A nanobody against a DUF2218 domain-containing protein

A tryptophan on a strand near the amino terminus is the most distinctive residue of this site on a DUF2218 domain-containing protein from Alphaproteobacteria. The site also includes a helical face bearing proline, phenylalanine and two alanines, and a charged carboxy-terminal tail. Nothing here rests on binding measurements: every structure and outcome is a prediction.

Target sequence: MEVFNVVRWLFDQVTWDGQALLVPATTDSGQVVCKVPRNTIHMLRLYSDAIGREIHLERQRIAEKLAPFLAAKLSQAPNVEVVELFPWEVRD

Starting binder, a 122-residue nanobody: ELQLVESGGGLVQAGGSLTVSCAASGRTSDINYMAWSRQAPGKERELVAGILSSGSKNYADTVKGRFTISRDNAKNTLYLQMNSLKPEDTAMYYCAAIVIPPEGPGLTYMYWGQGTQVTVSG

The two are predicted to dock like this:
Amino acid sequence: MEVFNVVRWLFDQVTWDGQALLVPATTDSGQVVCKVPRNTIHMLRLYSDAIGREIHLERQRIAEKLAPFLAAKLSQAPNVEVVELFPWEVRD
Amino acid sequence: ELQLVESGGGLVQAGGSLTVSCAASGRTSDINYMAWSRQAPGKERELVAGILSSGSKNYADTVKGRFTISRDNAKNTLYLQMNSLKPEDTAMYYCAAIVIPPEGPGLTYMYWGQGTQVTVSG
């Protein structure tokens, strides 16, 4: 029997604070914010040279692309209110 | 419904090699990402390696250079080749699959297998 979790992403509430993308979500354990630093975004092939304005403009699309990695990270720490996605977790 | 079944675990000597497998069955067409995580006794579960449907791979620093993740799309099977095994690699290894349905990008489903034990002696 497979065990699964559901993550509800609030992609319309994604913000860029100048240093990190903040991706809010709701899990079975409550509300969580996923932090994605600039360096992690730069590991995405389409965004490797992106500057802050481009990251802000593309923030929903970037968050959607990162959702599988964020979900995997959340499964490792289900009761936290904040997680951070590091560059080595999306590219190798 | 998606089902994941791991196999290939066992006892191996330090420095040895082992491949674990994860067979996916059921609704496999919406899988966006598959991964191996592991949990040693008394420790938190940690991501070991992952692979996107595009073929892009990522690895934990502790296994980089020693472990290789791969996926056979025809068989819907995920593999983890583990070389140069250390006692610290001893853990239950879990297969995970991330599903994003095409109709609802705002939801992500994560499925887990029941795990396969890898024990490294020496």

Numbering is sequential along each chain and follows no antibody scheme. At the start, the binder's CDR3 runs beside the target strand, with G106, T108 and M110 forming backbone hydrogen bonds to target W9, V7 and N5. Binder Y33, L52, I98 and I100 cover the helical face at target P68, F69, A71 and A72, while binder N58 reaches target E89. Each candidate is made from the running best and compared with it.

Predicted affinity after I98M, in CDR3, stands below that of the starting design. The isoleucine rests against target P68 and A71, whereas the methionine cannot be placed reliably. A flexible chain may fit this firm helical surface less well than a branched one, and isoleucine stays.

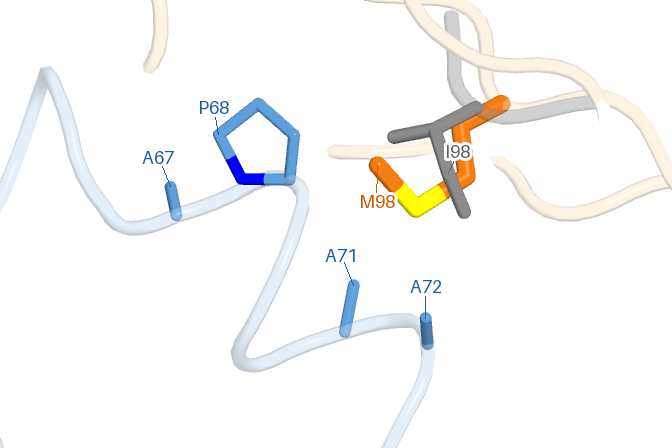
I98M, with the old side chain in gray, the new one in orange, and target A67, P68, A71 and A72 in blue. Each close-up shows one of several predicted models, with close polar atoms joined by dashes; only those that persist from model to model count as bonds in the text.

I98Y is a predicted gain for binding and becomes the running best. Contact shifts from target P68 and A71 to A71 and A72, whose small methyl groups plausibly leave room for a flat ring. Nearby, binder L107 gains contact with target V6, and binder T108 trades its packing against target W9 for A71.

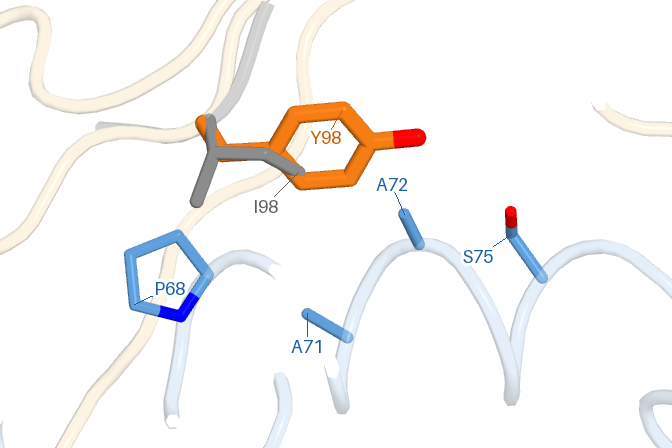
I98Y beside target P68, A71, A72 and S75.

The pair Y33F/K57T is modelled as strongly unfavorable and is dropped. In the running best, Y33 of CDR1 lies across target P68, F69 and A72, and K57 of CDR2 shares a backbone hydrogen bond with target D92. Neither replacement has a dependable position. A hydroxyl and a positive charge disappear together, so this candidate cannot apportion the loss.

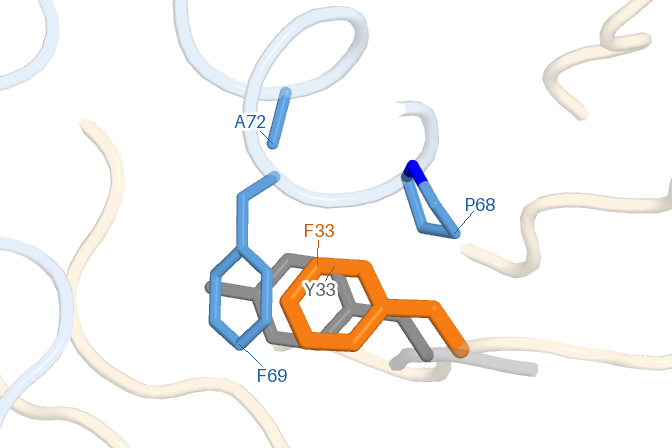
Y33F with target P68, F69 and A72.

Introducing N58L into CDR2 lowers the expected affinity. The asparagine lies along target E89, V90 and R91; leucine contacts target F69 instead, and the backbone bond from binder K57 to target D92 is lost. The new hydrophobic contact apparently does not repay the loosened hold on the tail.

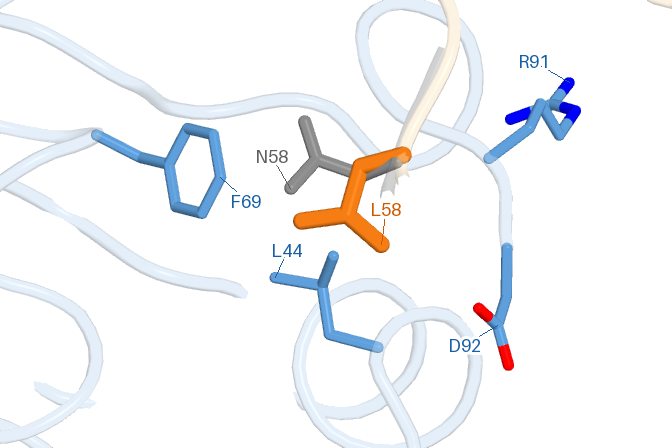
N58L, with the old binder laid onto the new pose, near target L44, F69, R91 and D92.

Computed affinity after N58E falls far below that of the running best. The asparagine's contacts with the tail give way to no clear arrangement. A longer, negatively charged side chain may be repelled by target E89 and D92, and asparagine is retained.

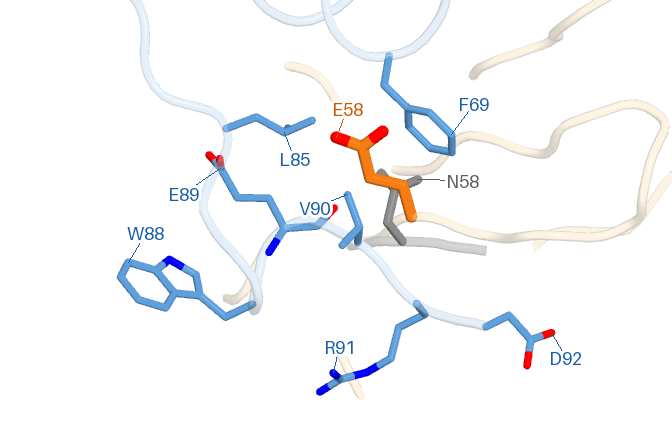
N58E among target F69, W88, E89, V90, R91 and D92.

L52I, in CDR2, is a modelled gain for binding and is carried forward. Both isomers touch target F69. Elsewhere, binder W112 loses its backbone bond to target V3, and binder Q114 loses contact with target M1, so the contacts do not explain the improvement.

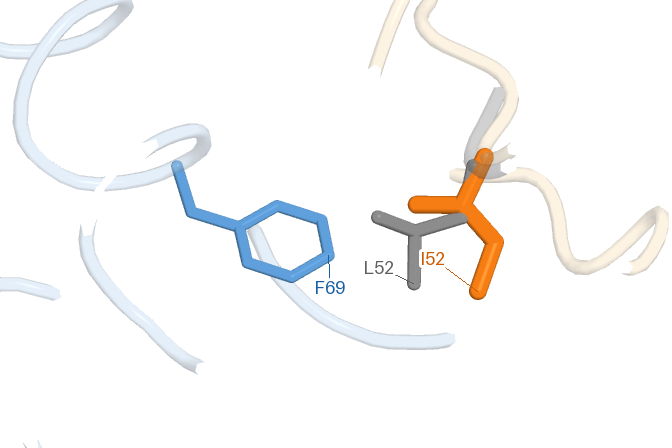
L52I next to target F69.

For binding to the target, Y33V is predicted to be highly unfavorable. Where tyrosine spans target P68, F69 and A72, valine reaches only P68. It is probably too short to cover this part of the helix.

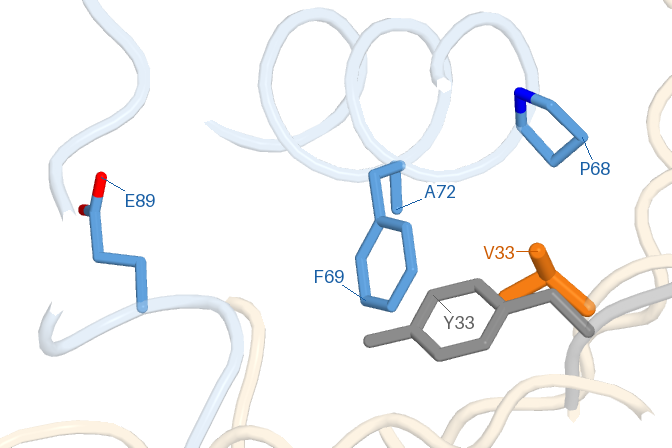
Y33V with target P68, F69, A72 and E89.

Introducing Y98E sharply decreases predicted affinity. The tyrosine sits against target P68, A71 and A72 in the running best, while the glutamate's position is uncertain. A carboxylate on this nonpolar patch would likely shed water without finding a compensating charge.

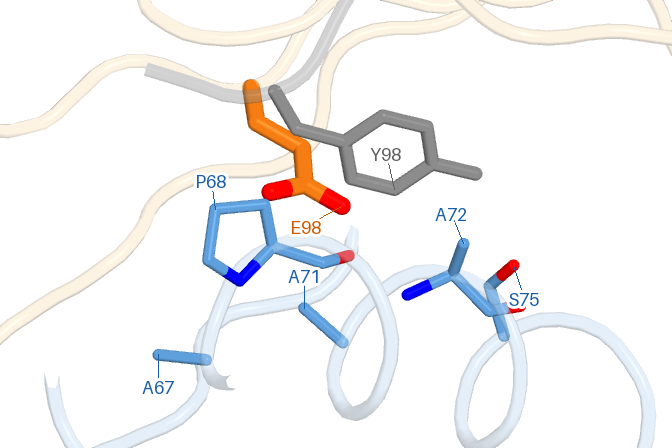
Y98E near target A67, P68, A71, A72 and S75.

Expected affinity after G106S/L107E, in CDR3, stands far below that of the running best. Before the change, G106 pairs with the backbone of target W9 and L107 lies against target V6 and R8; afterward, neither position is modelled with confidence. Glutamate might seem a natural partner for arginine, but it sacrifices leucine's nonpolar surface. Either mutation could be responsible.

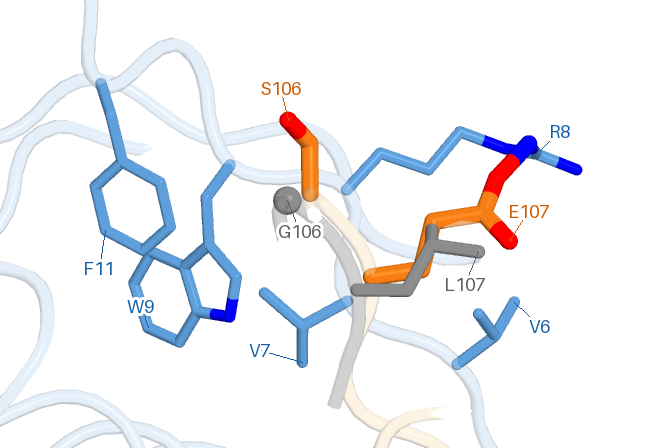
G106S/L107E along target V6, V7, R8, W9 and F11.

K57H/T108W is a large predicted loss for binding. Binder K57 holds target D92 through the backbone, while binder T108 pairs with the backbone of target V7, hydrogen-bonds to W9 and touches A71. No reliable placement emerges for either new residue. Tryptophan may be too bulky where strand and helix meet, although its effect is not separated from that of the histidine.

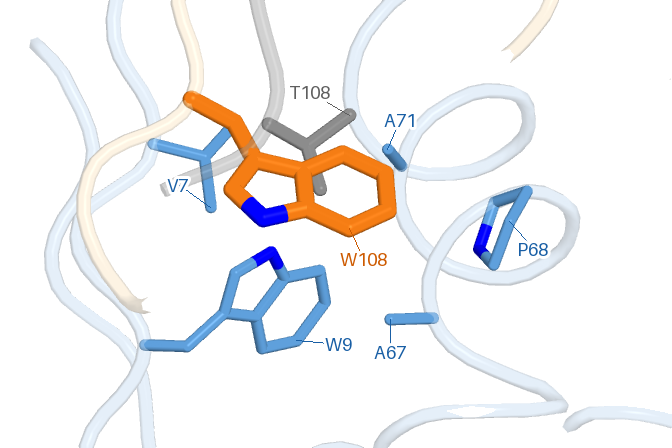
T108W amid target V7, W9, A67, P68 and A71.

Y109D, in CDR3, is computed to be unfavorable. The tyrosine leans on target V6, whereas aspartate only grazes N5 and V6. A short, charged side chain is presumably a poor cover for valine, and the running best is unchanged.

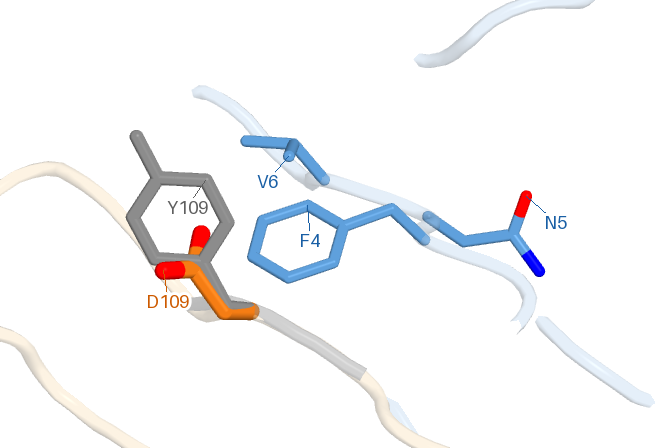
Y109D beside target F4, N5 and V6.

Introducing M110V into CDR3 increases predicted affinity, giving a new running best. Methionine contacts target F4, N5, V6 and A71; valine gives up that packing but keeps the backbone bond to N5. Binder S37, in the framework, gains a hydrogen bond to target Q76. Valine's preference for strand geometry may steady the pairing, or its smaller size may let the framework settle closer.

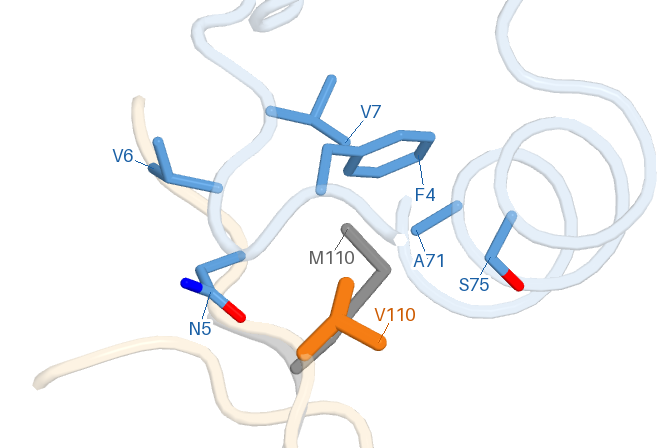
M110V with target F4, N5, V6, V7, A71 and S75.

Modelled affinity after Y33F alone lies far below that of the running best. Tyrosine covers target P68, F69 and A72, yet phenylalanine, with the same ring, finds no trustworthy position. This isolates the hydroxyl as important, although no hydrogen bond among the contacts explains why.

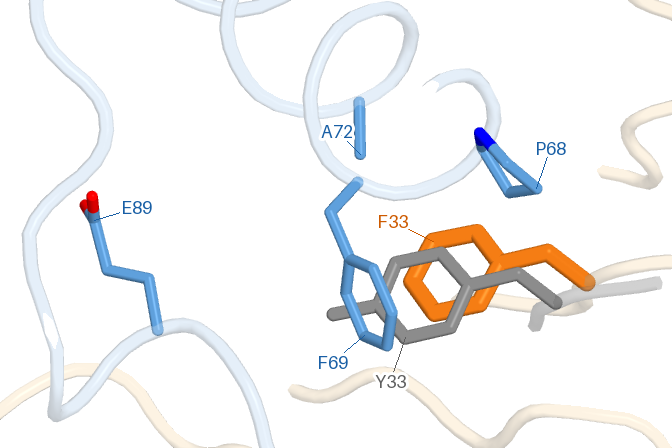
Y33F near target P68, F69, A72 and E89.

P105F/G106E, in CDR3, is an expected loss for binding and is set aside. Phenylalanine keeps the proline's contact with target E64 and adds F11. Glutamate preserves the backbone bond to target W9, touches F11 and forms a salt bridge with R8. Binder Y98 gains contact with target P68, but the bond from binder S37 to target Q76 disappears. That loss, or the removal of proline's constraint on the loop, may outweigh the added contacts.

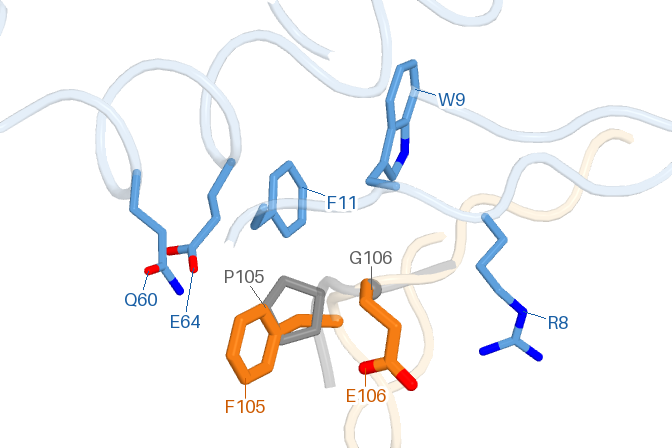
P105F/G106E with target R8, W9, F11, Q60 and E64.

The prediction for Y59D/T108L is strongly unfavorable. Y59 of CDR2 only brushes target W88 and D92, while binder T108 links target V7, W9 and A71. Both replacements are left without a clear position. Leucine lacks threonine's hydroxyl, and aspartate brings negative charge near target D92, so either could contribute.

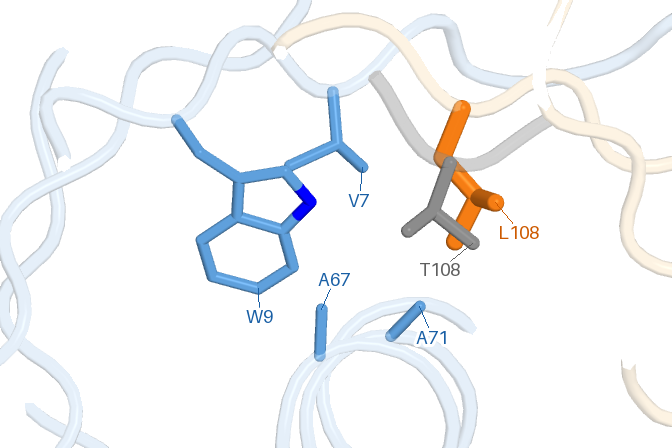
T108L beside target V7, W9, A67 and A71.

Introducing Y98L greatly reduces computed affinity. In the running best, the tyrosine rests on target A71 and A72 and hydrogen-bonds to S75; leucine cannot be located with confidence. Hydrophobicity alone seems a poor substitute for a ring with a polar tip.

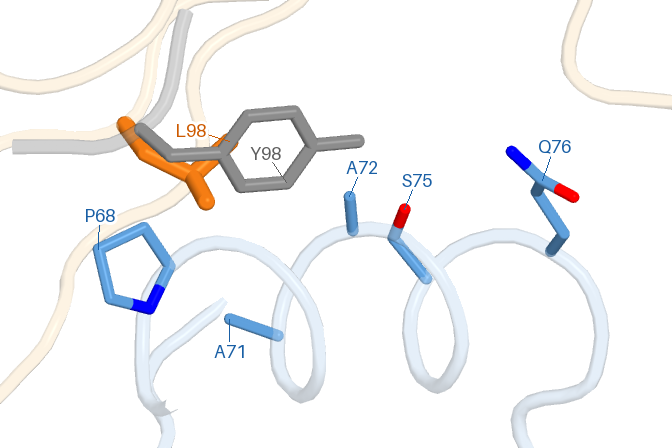
Y98L with target P68, A71, A72, S75 and Q76.

Predicted affinity after G104D/G106Y, in CDR3, stands above that of the running best, and both mutations are kept. G104 has no steady target contact, and aspartate there only skims target R8. Tyrosine retains the glycine's backbone bond to target W9 while adding packing against F11 and a hydrogen bond to Q60. The contacts point toward the tyrosine, but neither mutation is tested alone.

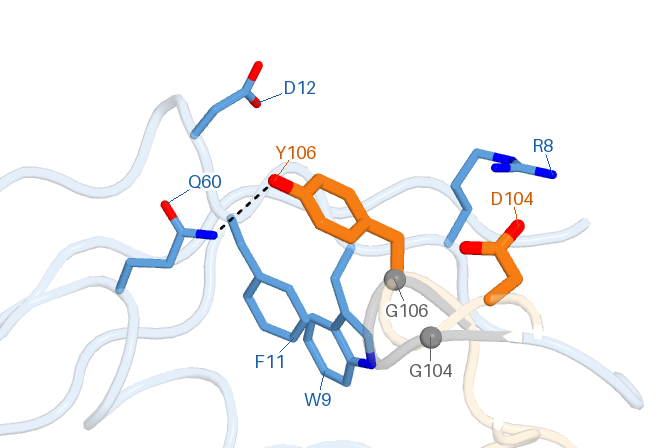
G104D/G106Y near target R8, W9, F11, D12 and Q60.

T108M is a large modelled loss for binding, and threonine stays. Its hydrogen bonds to target V7 and W9 and its contact with A71 give way to an uncertain arrangement. This single mutation suggests that the junction of strand and helix needs a compact, hydrogen-bonding residue, consistent with both paired candidates that altered this position.

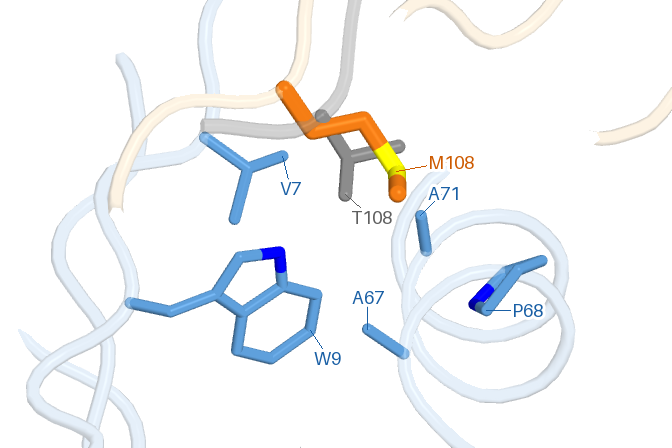
T108M amid target V7, W9, A67, P68 and A71.

The best design overall carries L52I/I98Y/G104D/G106Y/M110V. It is predicted to bind far better than the starting design, and its interface is modelled with confidence.

Final sequence: ELQLVESGGGLVQAGGSLTVSCAASGRTSDINYMAWSRQAPGKERELVAGIISSGSKNYADTVKGRFTISRDNAKNTLYLQMNSLKPEDTAMYYCAAYVIPPEDPYLTYVYWGQGTQVTVSG

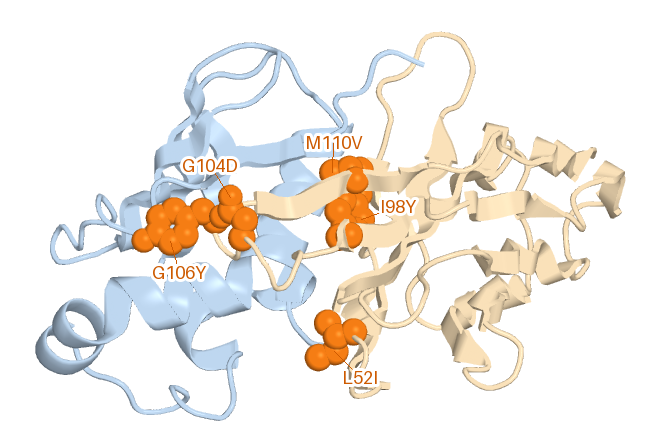
The whole final complex, with the target in pale blue, the binder in pale orange and the side chains that differ from the start as orange spheres.

Along the target strand, the predictions favor a CDR3 that pairs its backbone with target W9, V7 and N5 through binder positions 106, 108 and 110. Position 108 is best left as threonine, and valine is preferred to methionine at 110. Between them, binder L107 and Y109 supply nonpolar cover for target R8 and V6. Tyrosine at 106, accompanied by aspartate at 104, extends the interface to target F11 and Q60.

On the helical face, the predictions favor tyrosines at binder positions 33 and 98, covering target P68, F69, A71 and A72 and reaching S75, with binder I52 against target F69. At the tail, they favor binder N58 and an intact backbone bond from binder K57 to target D92. They argue against larger side chains at 108, removal of the hydroxyl at 33, aliphatic replacements for the tyrosines at 33 and 98, leucine at 58, and acidic residues at 58, 98 or 109.